A loop phenylalanine, flanked by serine and aspartate, stood out in the largely hydrophobic site on this target, a fungal lipase-type domain-containing protein from Paenibacillus.

Target sequence: MTIASNRAIQLAAIVYQAIRQYNNNGKFKLPPGYKLAAVLGSKEVPYLGFILESGKSIVIALRGTAAVSELKRDLQFDQIPFPFVRNAGLTHRGFTELYASALREPIMSYLNKASPKKRLYLAGHSIGGSLVTLCALDLVYHTPFKQPVVYTFGAPKAGNPDFVRQFNRRIKHSTHIANRYDFVPLLPPSFDKTVYRHVRYRYLIRFQNKGLRGSHSIKSYYKELVRRRAGRSRPYYNGSPKGLLSAP

Starting nanobody: QVQLVESGGGLAQAGGSLRLSCAASGRIDSNYLMAWFRQPPGKEREFVAAGLRPGDLTYYADSVKGRFTISRDNAKNTVYLQMNSLKPEDTAVYYCAAKDLRSSSDSRDFSYWGQGTQVTVSS

Here is the predicted structure of the unmutated complex.
Amino acid sequence: MTIASNRAIQLAAIVYQAIRQYNNNGKFKLPPGYKLAAVLGSKEVPYLGFILESGKSIVIALRGTAAVSELKRDLQFDQIPFPFVRNAGLTHRGFTELYASALREPIMSYLNKASPKKRLYLAGHSIGGSLVTLCALDLVYHTPFKQPVVYTFGAPKAGNPDFVRQFNRRIKHSTHIANRYDFVPLLPPSFDKTVYRHVRYRYLIRFQNKGLRGSHSIKSYYKELVRRRAGRSRPYYNGSPKGLLSAP
Amino acid sequence: QVQLVESGGGLAQAGGSLRLSCAASGRIDSNYLMAWFRQPPGKEREFVAAGLRPGDLTYYADSVKGRFTISRDNAKNTVYLQMNSLKPEDTAVYYCAAKDLRSSSDSRDFSYWGQGTQVTVSS
Repeated sequence: MTIASNRAIQLAAIVYQAIRQYNNNGKFKLPPGYKLAAVLGSKEVPYLGFILESGKSIVIALRGTAAVSELKRDLQFDQIPFPFVRNAGLTHRGFTELYASALREPIMSYLNKASPKKRLYLAGHSIGGSLVTLCALDLVYHTPFKQPVVYTFGAPKAGNPDFVRQFNRRIKHSTHIANRYDFVPLLPPSFDKTVYRHVRYRYLIRFQNKGLRGSHSIKSYYKELVRRRAGRSRPYYNGSPKGLLSAP
Repeated sequence: QVQLVESGGGLAQAGGSLRLSCAASGRIDSNYLMAWFRQPPGKEREFVAAGLRPGDLTYYADSVKGRFTISRDNAKNTVYLQMNSLKPEDTAVYYCAAKDLRSSSDSRDFSYWGQGTQVTVSS
């Protein structure tokens, strides 16, 4: 799979809309052919993302952190047993608790009512990438959707080697894109009593922008993916009001 | 190649304070996780604190939270451990450690270790 595929570009643009939703009190731009099926979040953590649906596809997109304070709090290293799948290793406590409290029930309720013939895409940036990673393993055990397609951008590690083994056994279509100059995918570090590992498949790209935010933002990931694709085909969706493209 | 040298250990009274320093030589950039470990008498070496420059991320063992503070002076290429409200159970050899997360973020192992500095806290 090429790193700069049209699907990766489209999913990065959709995840960018989850940041726009958060920053604009729920307003964002739908890709052509999709409707908003659900807004994801809780009272404590509003606008984490959304579920979109088309005739052929379902997309769950989760945003990343917007502030350094969120990053600092959310990247503590503690682990707990993954509570939703027996013998599925240890996962990051904070990500698991956030998934459980704000995301799990609405997502599971929706997917158990939706047509299982639709292609399910999960996409997330930064912490949202780790959240979709947890969600993917959970849903293959508890919904009719057995073959989700997962994309992450700049995501931290979600769990230990046992979790990674279980994820890799069940999830066959998974693309985890990381910028070499983005430090977030290096976190949480493994030390003391804890080990963190990335799930497969990892793809490294290289771009360097000013400051921590510039090398980590979903916008920067999107721009680099488009640059690598230049001259092959235009993106179907770029997150701009003028750039709307038809989706399959 | 990174070399680490600790200093600032010594004898303290319970309730007192000490500040440990870890001078680094060689190339330490912002992706290095810098850490303090300690080995109490007759016990295994245990984690104390760690710091990473991007995002000013710090991590502390529960036994030292609120009492110890890790900090970093990049201009002097030095990491500090400020130890306040010292207890006799803080008595240990304290080690500075470092690892480059770009090459070893997945391993629990630290690639570089100092020789240690003794801290003794009397009651």

All structures and outcomes here were computed, and none was checked by experiment. Numbering is sequential along each chain, with no antibody scheme.

The first candidate changed the nanobody's Asn31 to Thr in CDR1, and Leu57 to Met, Thr58 to Lys and Tyr59 to His in CDR2. It was a better predicted binder and became the incumbent, the design to build on and beat. In a shifted pose, Thr31 settled against target Phe183, while Met57 lay on target Phe77, which Lys58 grazed. His59 kept the tyrosine's contacts with target Phe77 and Phe191 and hydrogen-bonded to Asp78.

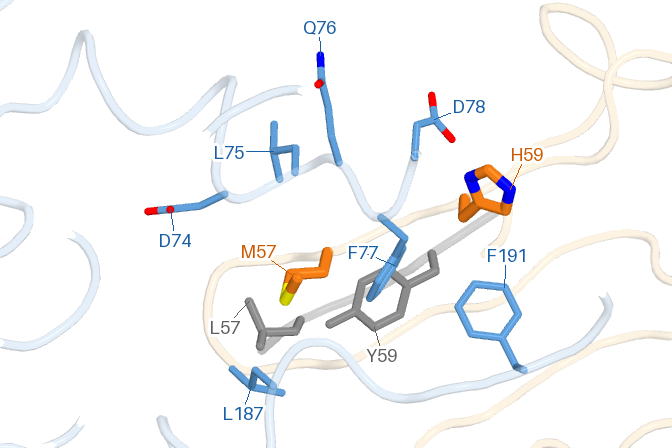
Tyr59 to His and Leu57 to Met, old side chains gray and new orange, with target Phe77, Asp78 and Phe191 in blue. Dashes in these pictures mark polar contacts in a single prediction; the discussion ignores those that don't recur across predictions.

Ala50 to Ile in CDR2 and Leu101 to Phe in CDR3 made predicted binding far weaker. The pose moved, position 50 lost target Phe191, and position 101 traded target Phe183 and Pro189 for Leu186. One or both side chains may have been too bulky.

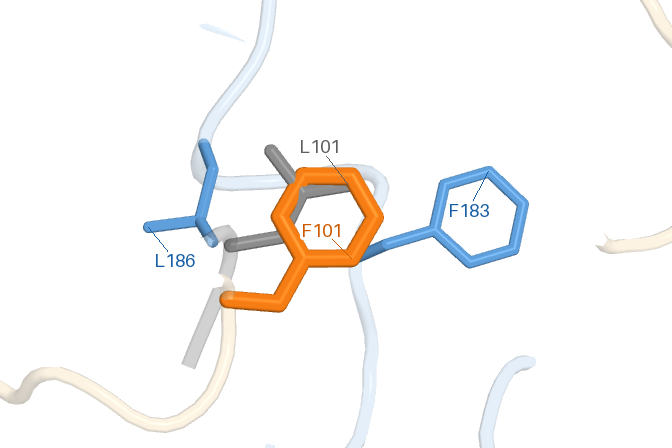
Leu101 to Phe near target Phe183 and Leu186, with the old binder overlaid on the new pose.

Gly55 to Phe in CDR2 and Arg108 to Val in CDR3 scored above the incumbent and were kept. Where glycine had only brushed target Leu75, the ring reached Val68, Leu75 and Leu187, plausibly burying nonpolar surface. Val108 stayed against target Ser190 and Phe191, though arginine's hydrogen bond to the Asp192 backbone was gone.

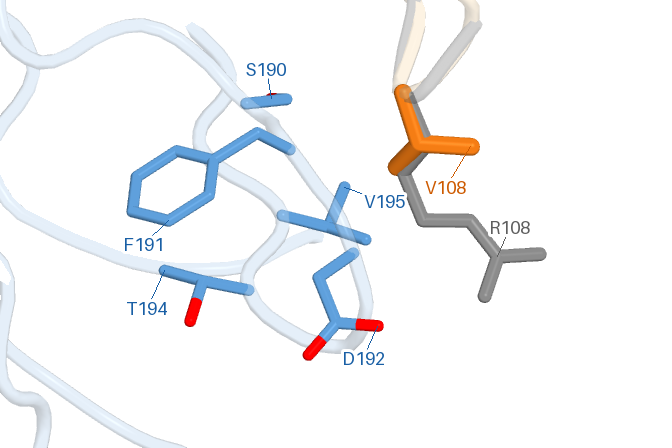
Arg108 to Val beside target Ser190, Phe191 and Asp192.

Ser30 to Leu in CDR1, with Ser105 to Asn, Asp106 to Glu and Phe110 to Gly in CDR3, gave a much poorer predicted binder. Leu30 reached target Phe183 in an altered pose, but Asn105 lost serine's hydrogen bonds to target Lys157, Leu186 and Ser190. The longer Glu106 paired with target Arg197 instead of Lys157, and Gly110 had no ring to offer target Phe191.

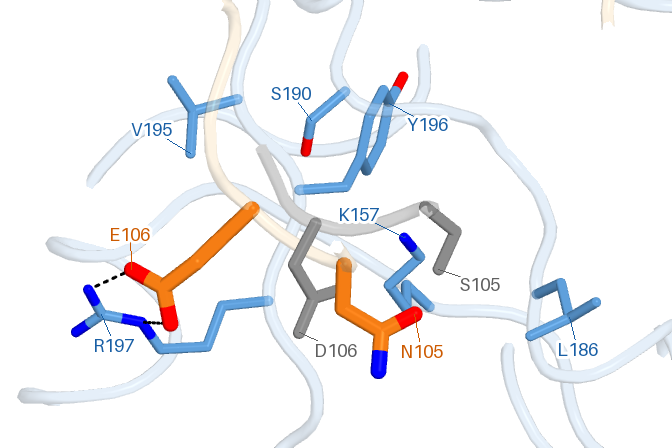
Asp106 to Glu and Ser105 to Asn near target Lys157, Ser190 and Arg197.

Asp56 to Gly and Met57 to Leu, both in CDR2, left predicted binding about the same, so the incumbent stayed. Asp56 had only skimmed target Lys72, and Leu57 retained target Phe77 while adding Leu75, consistent with a conservative hydrophobic replacement.

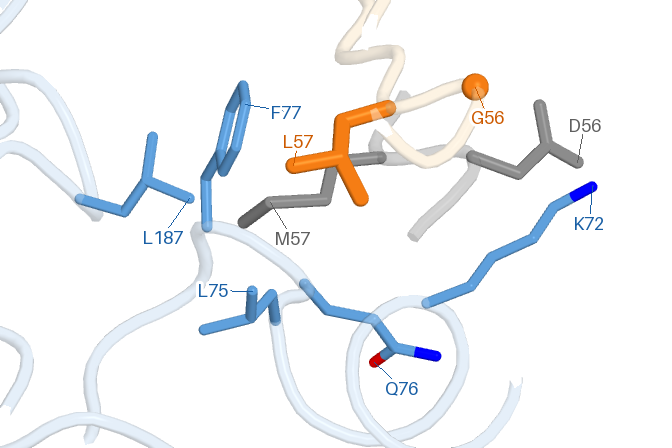
Met57 to Leu and Asp56 to Gly near target Lys72, Leu75 and Phe77.

The next candidate combined Pro54 to Phe, Lys58 to Trp, Leu101 to Val and Asp106 to Trp, and scored far below the incumbent. Phe54 exchanged target Phe183 for Leu212, Trp58 found no steady partner, and Val101 preserved leucine's contacts. Trp106 kept its backbone hydrogen bonds but, being uncharged, lost the salt bridge to target Lys157, a likely contributor to the drop.

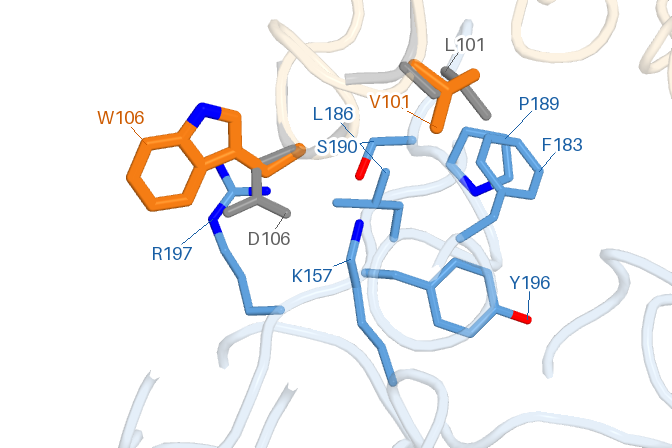
Asp106 to Trp and Leu101 to Val near target Lys157, Pro189 and Arg197.

Thr31 to Leu, Asp56 to Gly, Met57 to Leu and Val108 to Ile were predicted to diminish binding sharply. As the pose shifted, Leu31 lost target Phe183 and Ile108 lost target Phe191. The replacements at 56 and 57 had been neutral as a pair, which casts suspicion on the larger side chains at 31 and 108.

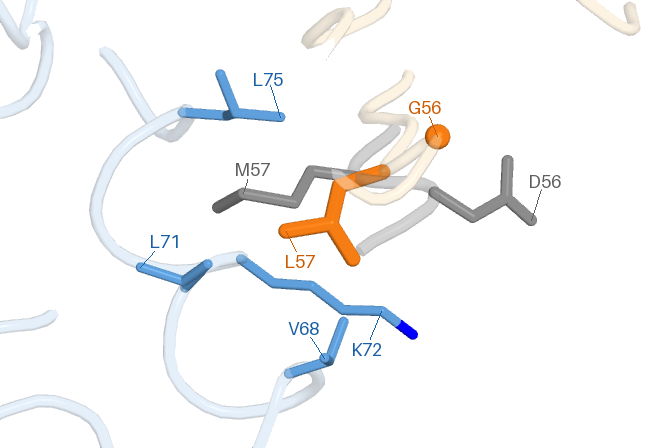
Met57 to Leu and Asp56 to Gly near target Leu71, Lys72 and Leu75, with the old binder overlaid on the new pose.

With Thr31 to Met, Met57 to Val, His59 to Arg and Arg102 to Leu, the nanobody was predicted to bind much more weakly. Neither Met31 nor Leu102 engaged the target in the resulting pose. Val57 and Arg59 both left target Phe77, and arginine formed no salt bridge to replace histidine's hydrogen bond with target Asp78.

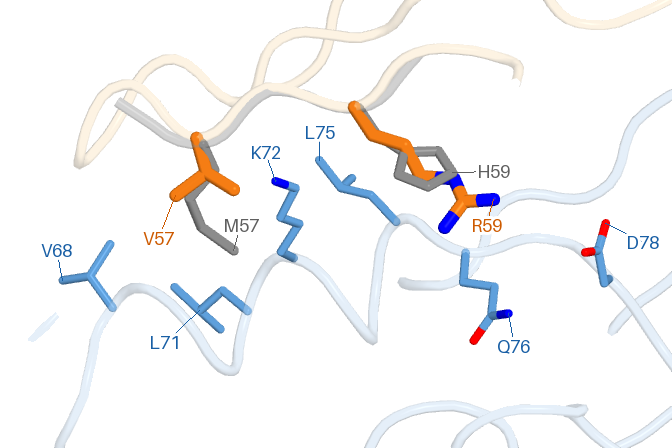
His59 to Arg and Met57 to Val near target Leu75, Gln76 and Asp78, with the old binder overlaid on the new pose.

Leu52 to Tyr, Phe55 to Tyr, Asp56 to Leu and Asp106 to Tyr scored far below the incumbent. Tyr55 still covered target Leu75 and Leu187, but Tyr52 gave up target Phe183 and Pro189, and Leu56 made no lasting contact. Tyr106 lay against target Lys157 without a complementary charge, and binder Ser105 lost a hydrogen bond to that lysine too.

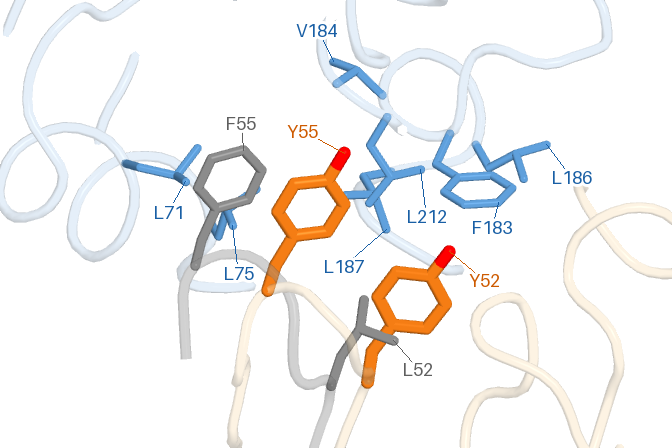
Phe55 to Tyr and Leu52 to Tyr among target Leu75, Phe183 and Leu187.

Tyr32 to Trp, His59 back to Tyr, Leu101 to Thr and Asp109 to Tyr were predicted to boost binding, and this candidate became the incumbent. Tyr59 rested against target Phe77, Asp78 and Phe191, without histidine's hydrogen bond, and the smaller Thr101 retained target Phe183 and Pro189. Elsewhere, the binder's Asp56 backbone bonded to target Gln76, Met57 reached target Pro188, and Arg102 met target Phe183. Trp32 and Tyr109 had no steady target partners, so the contacts do not explain any part they played.

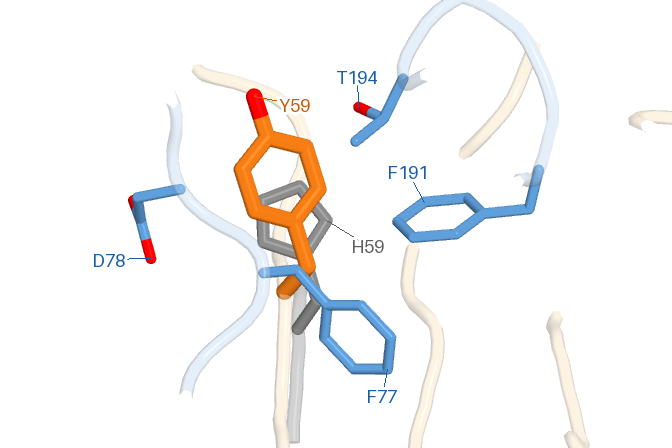
His59 to Tyr beside target Phe77, Asp78 and Phe191.

Thr31 to Ile with Val108 to Asn produced a far poorer predicted binder. Like leucine and methionine before it, Ile31 lost target Phe183 in a changed pose. Asn108 still bonded to the backbone of target Asp192, but through its side chain instead of its main chain, and binder Phe55 slipped off target Leu75.

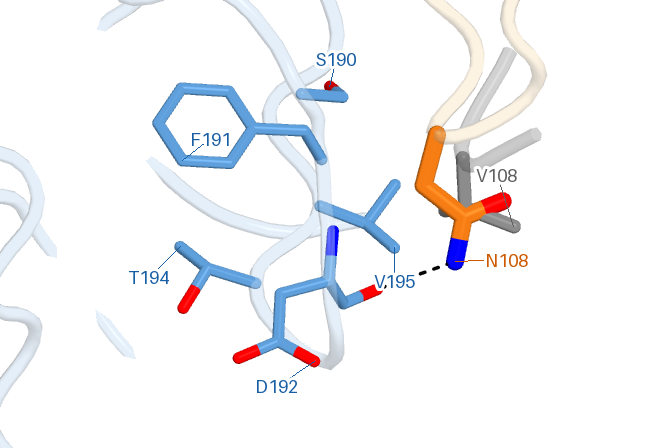
Val108 to Asn beside target Ser190, Phe191 and Asp192.

After Leu33 to Ala in CDR1 and Met57 to Ile, predicted binding was much weaker. Alanine lost all of leucine's contacts, with target Phe77, Pro189 and Phe191. Met57 had spanned target Leu75, Gln76, Phe77, Leu187 and Pro188, whereas the shorter, branched isoleucine reached only Leu75. The flanking backbone hydrogen bonds to target Gln76 also disappeared.

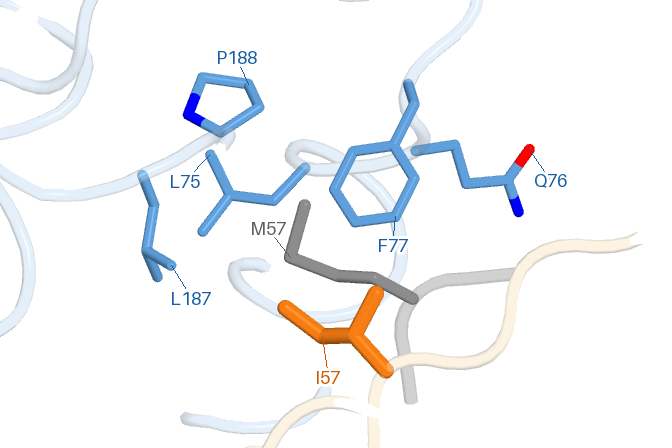
Met57 to Ile among target Leu75, Gln76, Phe77 and Pro188.

Tyr59 to Asp, Ser105 to Lys, Ser107 to Arg and Phe110 to Tyr together scored far below the incumbent. Asp59 put a negative charge near target Asp78, probably causing repulsion, and Lys105 lost serine's whole hydrogen-bond network. Arg107 remained peripheral, while Tyr110 kept target Phe191.

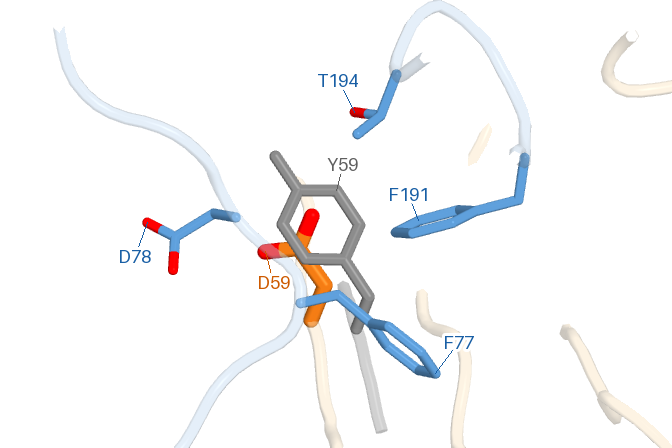
Tyr59 to Asp beside target Phe77, Asp78 and Phe191.

A candidate carrying Met57 to Leu, Arg102 to Tyr, Asp106 to Ser and Phe110 to Trp was predicted to bind far more weakly. The new aromatics kept their predecessors' partners, but the pose moved and Leu57 left target Phe77 for the region around Leu71. Ser106 offered target Lys157 a hydrogen bond in place of a salt bridge, and lost target Ser190 and Arg197.

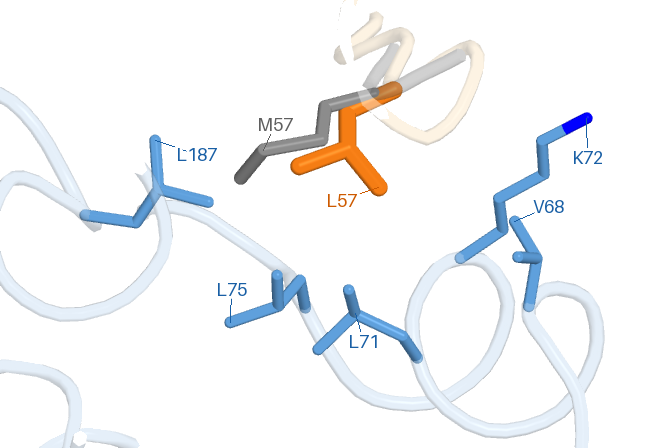
Met57 to Leu near target Val68, Leu71 and Lys72, with the old binder overlaid on the new pose.

Ser105 to His and Ser107 to Ile were predicted to diminish binding greatly. His105 kept most of serine's interactions, except the hydrogen bond to the backbone of target Leu186, and Ile107 made only glancing contact. These local changes hardly explain so large a fall, though binder Leu33, Ala50 and Phe55 also lost target Phe77, Phe191 and Leu75, respectively.

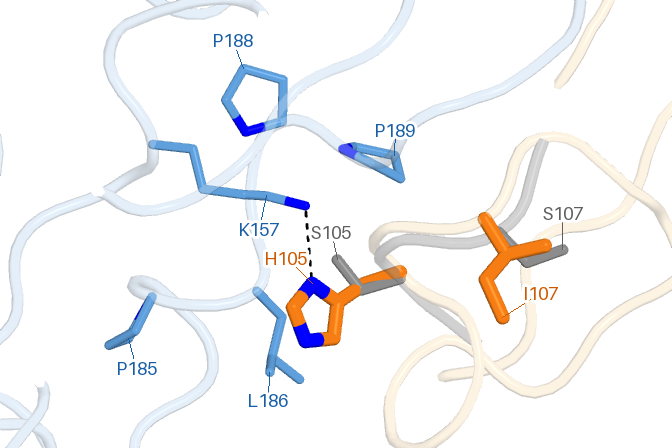
Ser105 to His and Ser107 to Ile near target Lys157, Leu186 and Pro189.

The best design was the tenth candidate, a far better predicted binder than the start, with a confidently modelled interface. It differed from the start by Thr31, Trp32, Phe55, Met57, Lys58, Thr101, Val108 and Tyr109.

Final sequence: QVQLVESGGGLAQAGGSLRLSCAASGRIDSTWLMAWFRQPPGKEREFVAAGLRPFDMKYYADSVKGRFTISRDNAKNTVYLQMNSLKPEDTAVYYCAAKDTRSSSDSVYFSYWGQGTQVTVSS

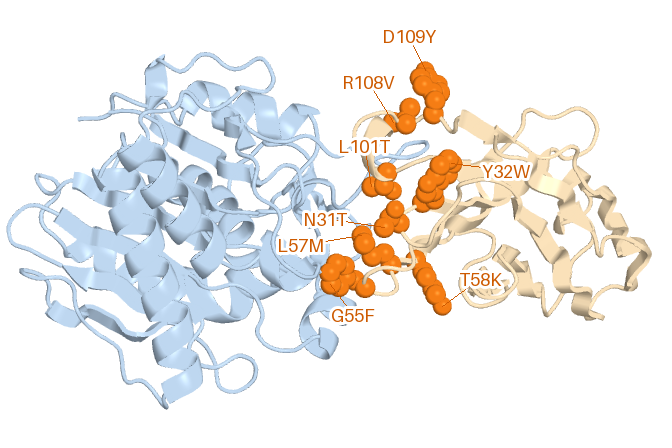
The final complex, target pale blue and binder pale orange, with side chains that differ from the start as orange spheres.

Overall, the predictions favored broad hydrophobic coverage beside a compact polar anchor, although replacements always came in groups, so individual roles remain inferences. The binder's Phe55 and flexible Met57 covered target Leu75 and Leu187, and its Leu33 and Tyr59 bridged target Phe77 and Phe191. Binder Phe47, Ala50, Val108 and Phe110 also surrounded that last ring, while the small Thr31 and Thr101 met target Phe183. The anchor called for a small hydroxyl at binder Ser105 and a short acid at Asp106, engaging target Lys157, with backbone bonds to Ser190 and Arg197. The predictions disfavored candidates that enlarged binder positions 31, 50 or 105, trimmed Leu33, put a beta-branched residue at 57, replaced Asp106, or set an acid beside target Asp78.